# Side-chain replacements in a minibinder against a Verrucomicrobiota plasmid stabilization system protein

The target was a plasmid stabilization system protein from Verrucomicrobiota.

Target sequence: MKPIGVHAEAMEELADAMAFYESRAAGLGIDLQEKVDAAFARIQQSPEAWPPHKRGRFRKFFVERFPYVVFYLELPESILIVAIAHASRRPDYWTRRRVAE

Starting binder sequence: MKFEFTIFADDGGFTPERIKKLIKLIEKFKKELKKEIREREKHPKDEEDREEIRTLKILLYMYDQMLKSLKELLKMKEKKEKKKKKKQ

In silico complex, binder last:
Amino acid sequence: MKPIGVHAEAMEELADAMAFYESRAAGLGIDLQEKVDAAFARIQQSPEAWPPHKRGRFRKFFVERFPYVVFYLELPESILIVAIAHASRRPDYWTRRRVAE
Amino acid sequence: MKFEFTIFADDGGFTPERIKKLIKLIEKFKKELKKEIREREKHPKDEEDREEIRTLKILLYMYDQMLKSLKELLKMKEKKEKKKKKKQ
């Protein structure tokens, strides 16, 4: 299985989301992290199985039970998580993020 | 089976201060998770509860990996700053 790299801004998005949900109810931010970890694992196991995003090379995975989408790119030797985006945010705000080769 | 990951960033924009803030937030969640694991371990009710404890321990390992990766990213940004000064 290919190693996963996570863009620091995607990690920041996750942490911010966790803080928001934890402020709503104790443990809810931890629940979100658990579902995102499960999403990463499913992407790692079958990176080609999930829907493409528009015409580019990015794919998306809808996080279970939470309104978040994981955007990622499969490279020859790695999988890069470029965004963990709330579904209500402006589309494609993350596409300017640079990925290592 | 635990998955592993690294954290990467563009050269601009993601400052050491943003990284430090993120580290503190994750350390807070790690502390909260440790408390939850300890409380659940006192009185496990059934096999489902023990399975949940195992899941939480996997998540704790993930927080440790996140922290390790962010701390290394911070060190790398500091090294790049020193090298840029030398080349000027």

All structures and binding changes described here were predicted by computation, and none was measured.

## The binder's strand and neighbouring helices

The first variant was F8K+E32L+L33F. Binder Phe8 lay against target Gly5, Val6, His7, Leu80 and Val99, binder Glu32 sat near target Glu22, and binder Leu33 grazed target Ile30. Computed binding went down relative to the starting design. No reliable pose emerged, and no single replacement could be blamed.

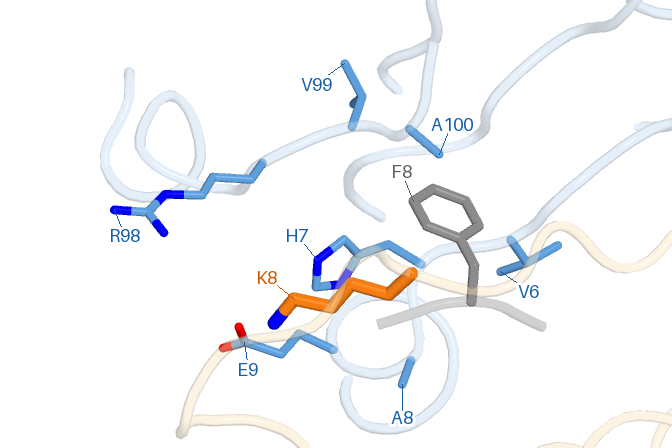
F8K, overlaid on the earlier pose, with the old side chain gray, the new one orange and target residues including Val6, His7 and Val99 blue. Each close-up shows one of several predicted models, with close polar atoms joined by dashes; the description keeps to bonds found in a majority of the models.

T6V+A9K altered binder Thr6, whose backbone hydrogen-bonded to target Ile4 and Val6, and binder Ala9, which brushed target His7 and Ala8. Computed binding fell sharply. The complex could not be placed confidently, leaving disturbed strand pairing only a possibility.

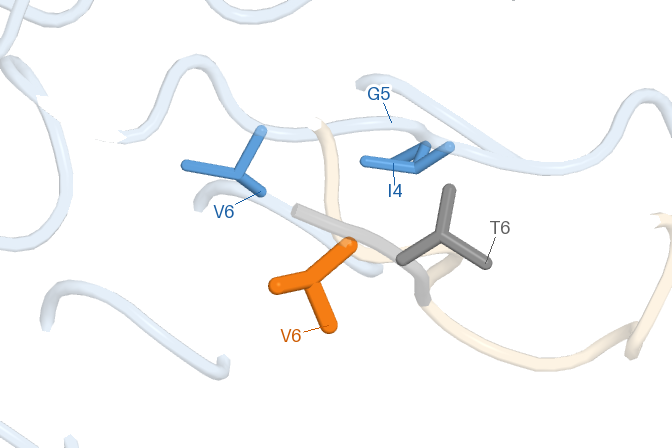
T6V beside target Ile4, Gly5 and Val6.

T6K+F8K+K21R changed the binder's strand-pairing Thr6, its well-packed Phe8 and Lys21, which had no stable partner. Computed binding again went far down. No dependable pose was found, although lysines may suit the pairing segment poorly.

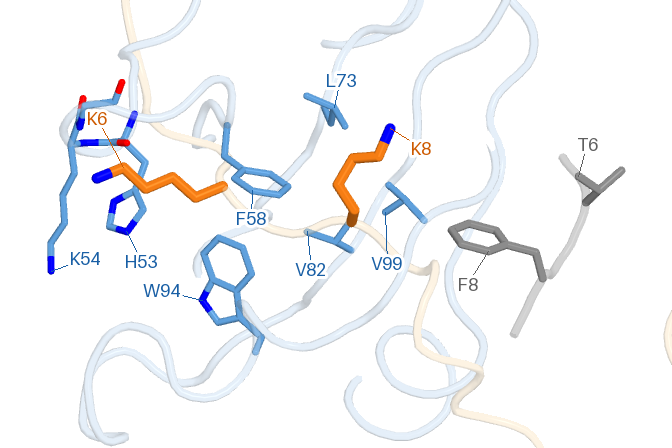
F8K and T6K, overlaid on the earlier pose, with target His53, Phe58, Trp94 and Val99.

In E4K+E32D, binder Glu4 had lightly touched target Ile4, and binder Glu32 had faced target Glu22. The result was a large drop in computed binding. Aspartate retained the negative charge, but the uncertain structure offered no explanation.

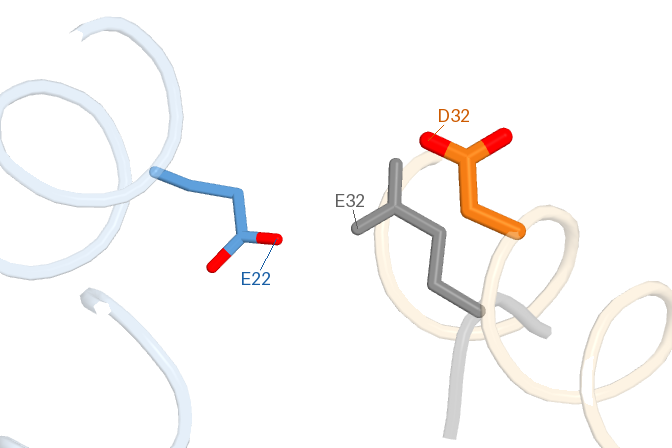
E32D near target Glu22.

K2L+E32L replaced binder Lys2, which lacked a lasting contact, and the same glutamate near target Glu22. Computed binding went up, making this the best design so far. Binder Leu32 grazed target Glu22, Leu2 remained free, and binder Tyr63 gained a hydrogen bond to target Gln33. Relief of charge repulsion was plausible, although neither replacement was tested alone.

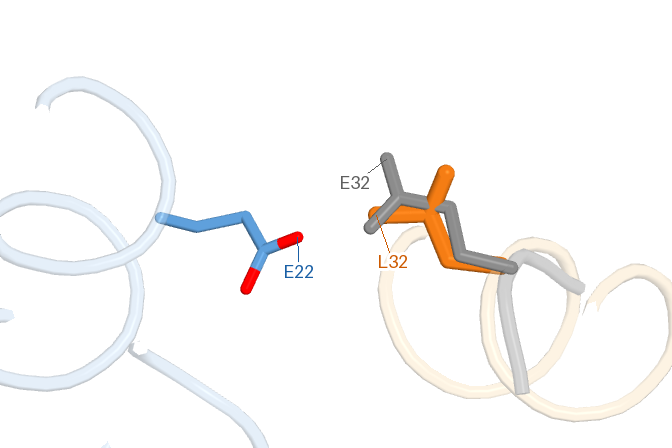
E32L near target Glu22.

On that background, I26E+M66V changed binder Ile26, without a steady target partner, and Met66, which rested on target Met11. Computed binding dropped steeply. No trustworthy pose resulted; a charge among the binder's helices or a shortened hydrophobic contact might have been responsible.

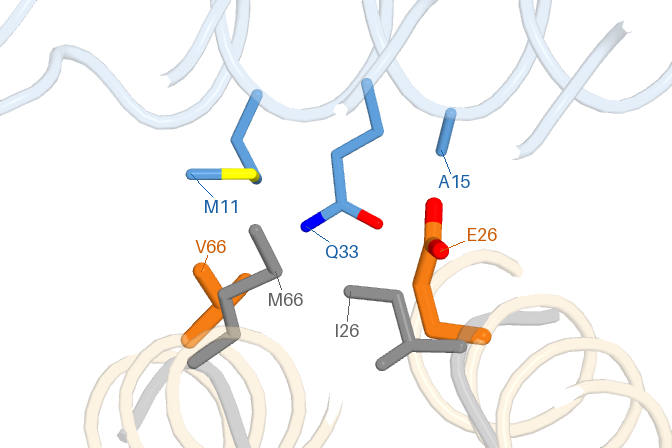
M66V and I26E, overlaid on the earlier pose, with target Met11, Ala15 and Gln33.

F8K alone removed the binder ring lying against target Gly5, Val6, His7 and Leu80. Computed binding went down greatly. The pose became uncertain, suggesting that a flexible, charged chain could not substitute for broad aromatic packing.

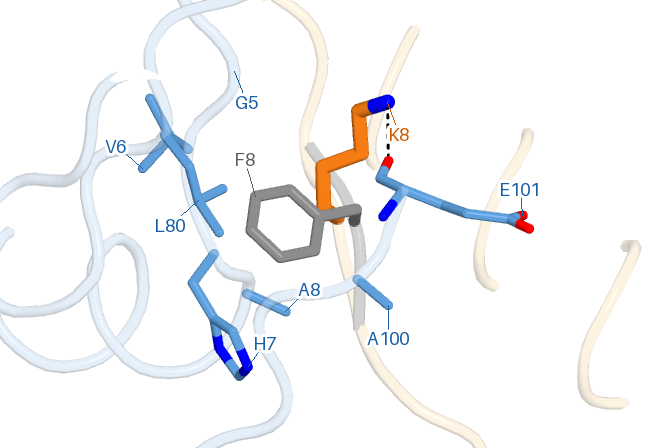
F8K among target Gly5, Val6, His7 and Leu80.

F5I replaced a binder phenylalanine that contacted target Ile4, Val6 and Met11. Computed binding rose, and the replacement was kept. Ile5 retained only target Ile4, while binder Phe3 gained packing against that residue and binder Leu32 against target Glu22. The preference of β-branched side chains for strands may have outweighed the lost contacts.

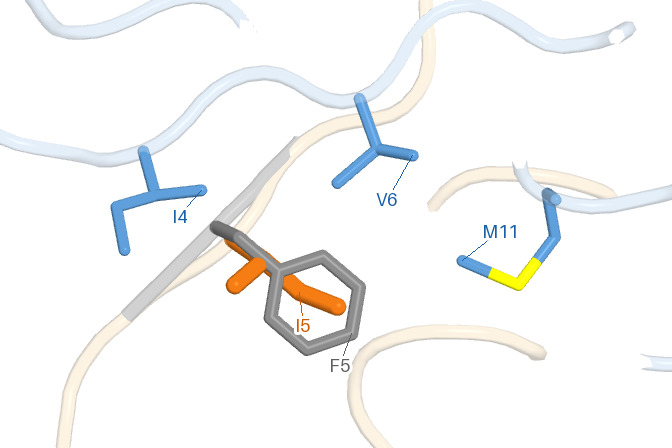
F5I beside target Ile4, Val6 and Met11.

## The helical faces and the binder's loop

K21R exchanged a lysine in the binder's first helix that had no persistent target contact. Computed binding went up, and Arg21 joined the best design so far. It formed salt bridges with target Glu12 and Asp16, probably because its broad guanidinium group could span acids one helical turn apart.

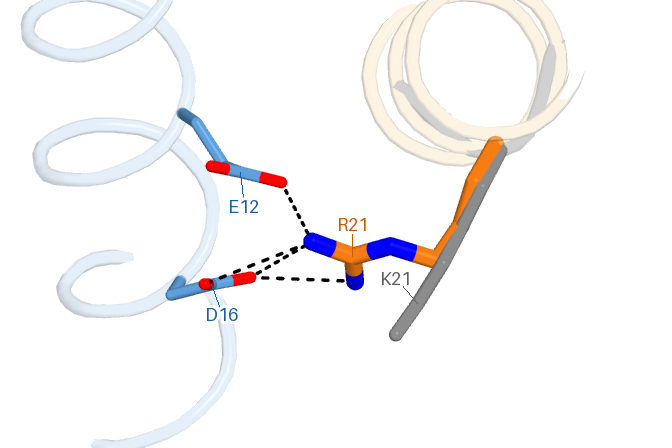
K21R with target Glu12 and Asp16.

Next came D10N+F29Y+L73I. Binder Asp10 hydrogen-bonded to target His7 and the Arg98 backbone, binder Phe29 covered target Met18, Ala19, Glu22, Gly29 and Ile30, and binder Leu73 skimmed target Ala8. Computed binding fell heavily. Without a reliable pose, weakened loop bonds and a poorly accommodated hydroxyl remained guesses.

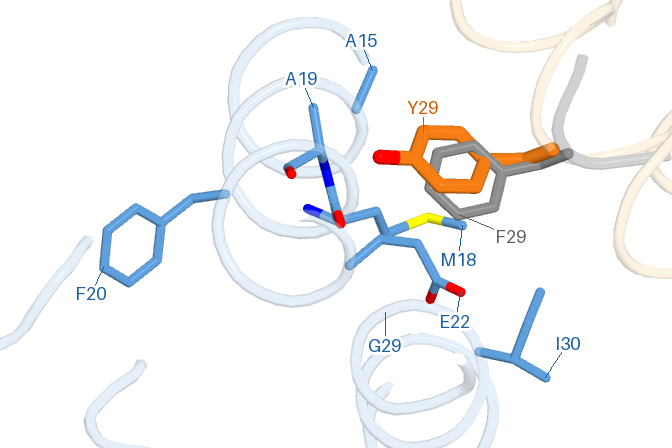
F29Y among target Met18, Ala19, Glu22, Gly29 and Ile30.

F8K+L59F paired removal of the binder ring beside target His7 and Leu80 with replacement of binder Leu59, which lay along target Gln33, Glu34 and Asp37. A large decline in computed binding followed. Lys8 kept only target His7 and lost its backbone hydrogen bonds, while Phe59 lacked the contact with target Asp37. Given its earlier effect alone, F8K probably contributed substantially.

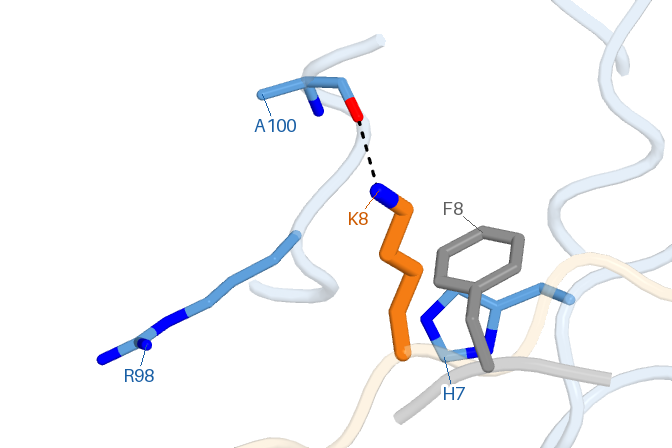
F8K near target His7, Arg98 and Ala100, with the old binder overlaid on the new pose.

L59F alone changed that leucine against target Gln33, Glu34 and Asp37. Computed binding went down. The ring reached target Ile30 instead of Asp37, and binder Asp10 lost its hydrogen bond to target His7. In this background, the extra bulk may have shifted the binder unfavourably.

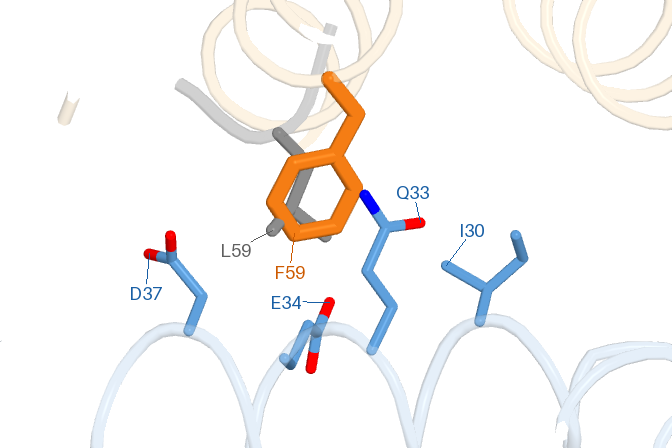
L59F beside target Ile30, Gln33, Glu34 and Asp37.

L33F enlarged a binder leucine resting on target Ile30. Computed binding was essentially unchanged, and the replacement was not retained. Phe33 additionally reached target Met18, but binder Phe29 lost target Glu22 and Gly29, so gains and losses may have cancelled.

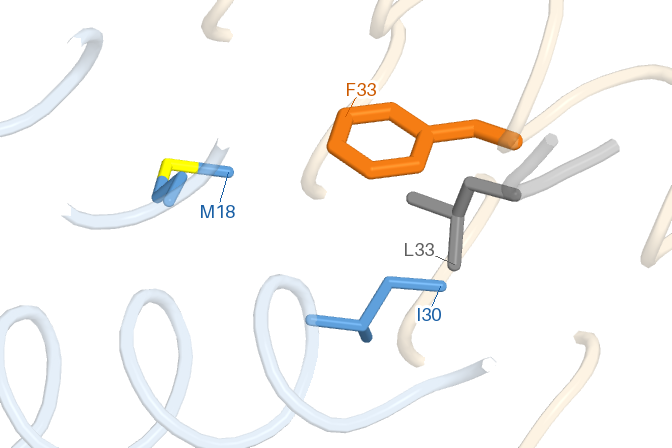
L33F with target Met18 and Ile30.

L59Y placed tyrosine where the binder's leucine met target Gln33, Glu34 and Asp37. This lowered computed binding. Tyr59 kept those partners and added target Ile30, but binder Glu52 approached the like-charged target Glu34, and binder Tyr63 left target Met18. The larger ring apparently carried costs elsewhere.

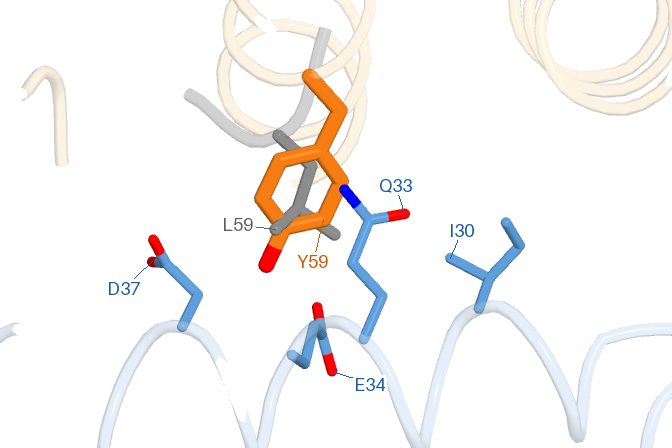
L59Y beside target Ile30, Gln33, Glu34 and Asp37.

F8H+R21E+L73V altered the binder's Phe8 on the target strand, its Arg21 bridging target Glu12 and Asp16, and its Leu73 near target Ala8. Computed binding went far down. His8 preserved the backbone bonds but packed against only target Gly5 and Leu80, while Glu21 and Val73 found no stable partners. Reduced packing and lost salt bridges could both have contributed.

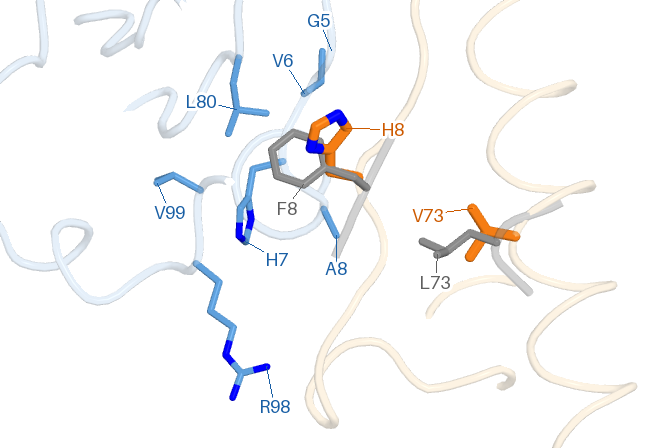
F8H and L73V with target Gly5, His7, Ala8 and Leu80.

F8K+M62Q replaced the same binder ring together with Met62, which only brushed target Gln33 and Asp37. Computed binding declined sharply. Lys8 merely grazed target Glu101, Gln62 had no steady partner, and binder Asp10 lost target Arg98, consistent with a loosened loop.

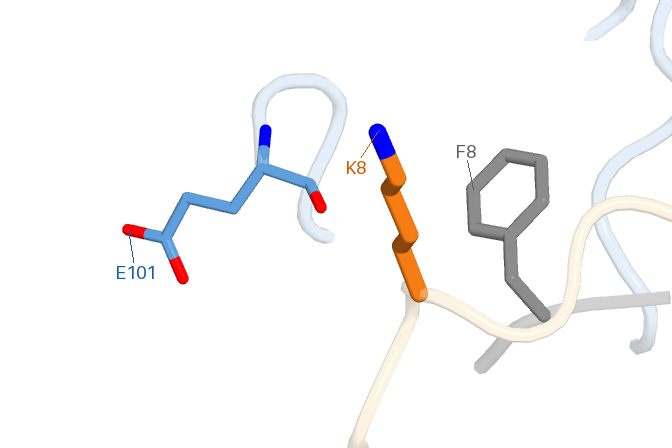
F8K near target Glu101, with the old binder overlaid on the new pose.

F8K+E47P changed binder Phe8, packed against the target strand, and binder Glu47, which made no lasting contact. Computed binding fell steeply. Lys8 kept backbone bonds to target Val6 and Ala8 without the packing, Pro47 stayed unengaged, and binder Asp10 lost target His7 and Arg98. Backbone pairing alone seemed insufficient to hold the loop, although proline may also have disturbed its helix.

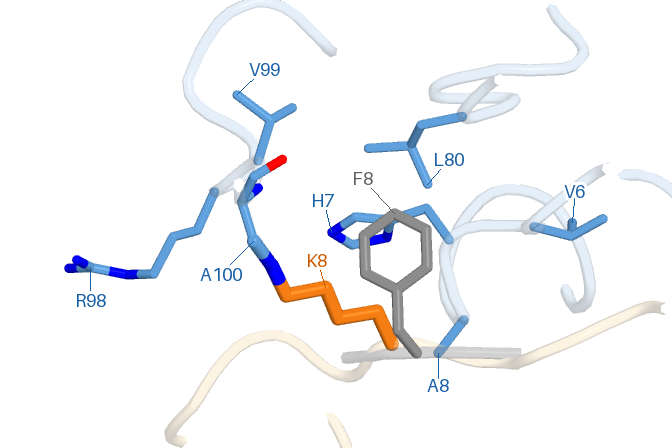
F8K among target Val6, His7, Ala8 and Arg98.

L22Y replaced a binder leucine lying against target Glu12. Computed binding went down by a wide margin. No credible pose remained; tyrosine was perhaps too large for the space between the helices.

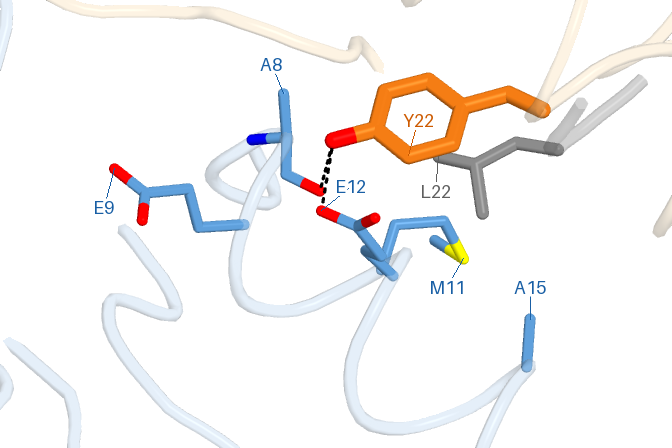
L22Y near target Met11, Glu12 and Ala15.

L25I+L59F+M62Q changed binder Leu25, on target Ala15 and Ala19, binder Leu59, along target Gln33, Glu34 and Asp37, and binder Met62, loosely beside target Gln33 and Asp37. Computed binding went up, and all three replacements were kept. Ile25 touched target Ala15, Phe59 retained the leucine's partners, and Gln62 had no steady contact.

The binder's strand also slid by two residues: its Glu4 now paired with target Ile4 and Val6, and its Thr6 with target Val6 and Ala8. Binder Met1 settled against target Ile4, Asp37 and Phe40. Because L59F alone had lowered computed binding, the gain probably depended on the accompanying replacements, but the local contacts did not explain the rearrangement.

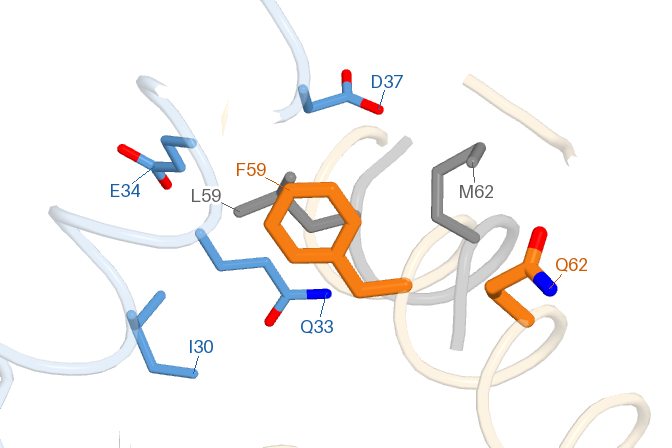
L59F and M62Q beside target Ile30, Gln33, Glu34 and Asp37.

## The interface as a whole

The best design overall carried K2L+F5I+K21R+L25I+E32L+L59F+M62Q. Its computed binding was far above that of the start, and its interface was predicted with confidence.

Final binder sequence: MLFEITIFADDGGFTPERIKRLIKIIEKFKKLLKKEIREREKHPKDEEDREEIRTLKIFLYQYDQMLKSLKELLKMKEKKEKKKKKKQ

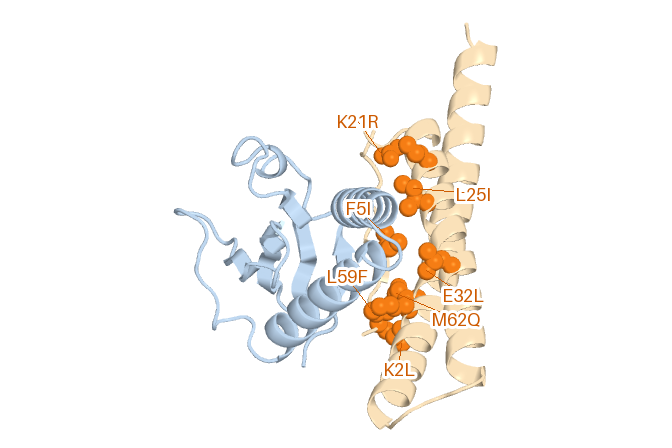
The final complex, with the target pale blue, the binder pale orange and side chains that differ from the start as orange spheres.

The predictions favoured a binder strand paired with target Ile4, Val6 and Ala8, with isoleucine at binder position 5. They also favoured keeping phenylalanine at position 8, which ultimately lay against target His7 and the tail from Arg98 to Glu101. On the binder's first helix, arginines at 18 and 21 complemented the acidic patch of target Glu9, Glu12 and Asp16. Hydrophobic binder residues at 22, 25, 29, 33 and 66 covered target Met11, Ala15, Met18 and Ile30, while an uncharged leucine at 32 appeared to suit target Glu22.

The predictions argued against lysine at binder position 8 and tyrosine at 22 and, from combined replacements only, against acids at 21, 26 and 32 or replacing Thr6. An aromatic ring at 59 was disfavoured alone, and phenylalanine there belonged to a predicted improvement only alongside Ile25 and Gln62.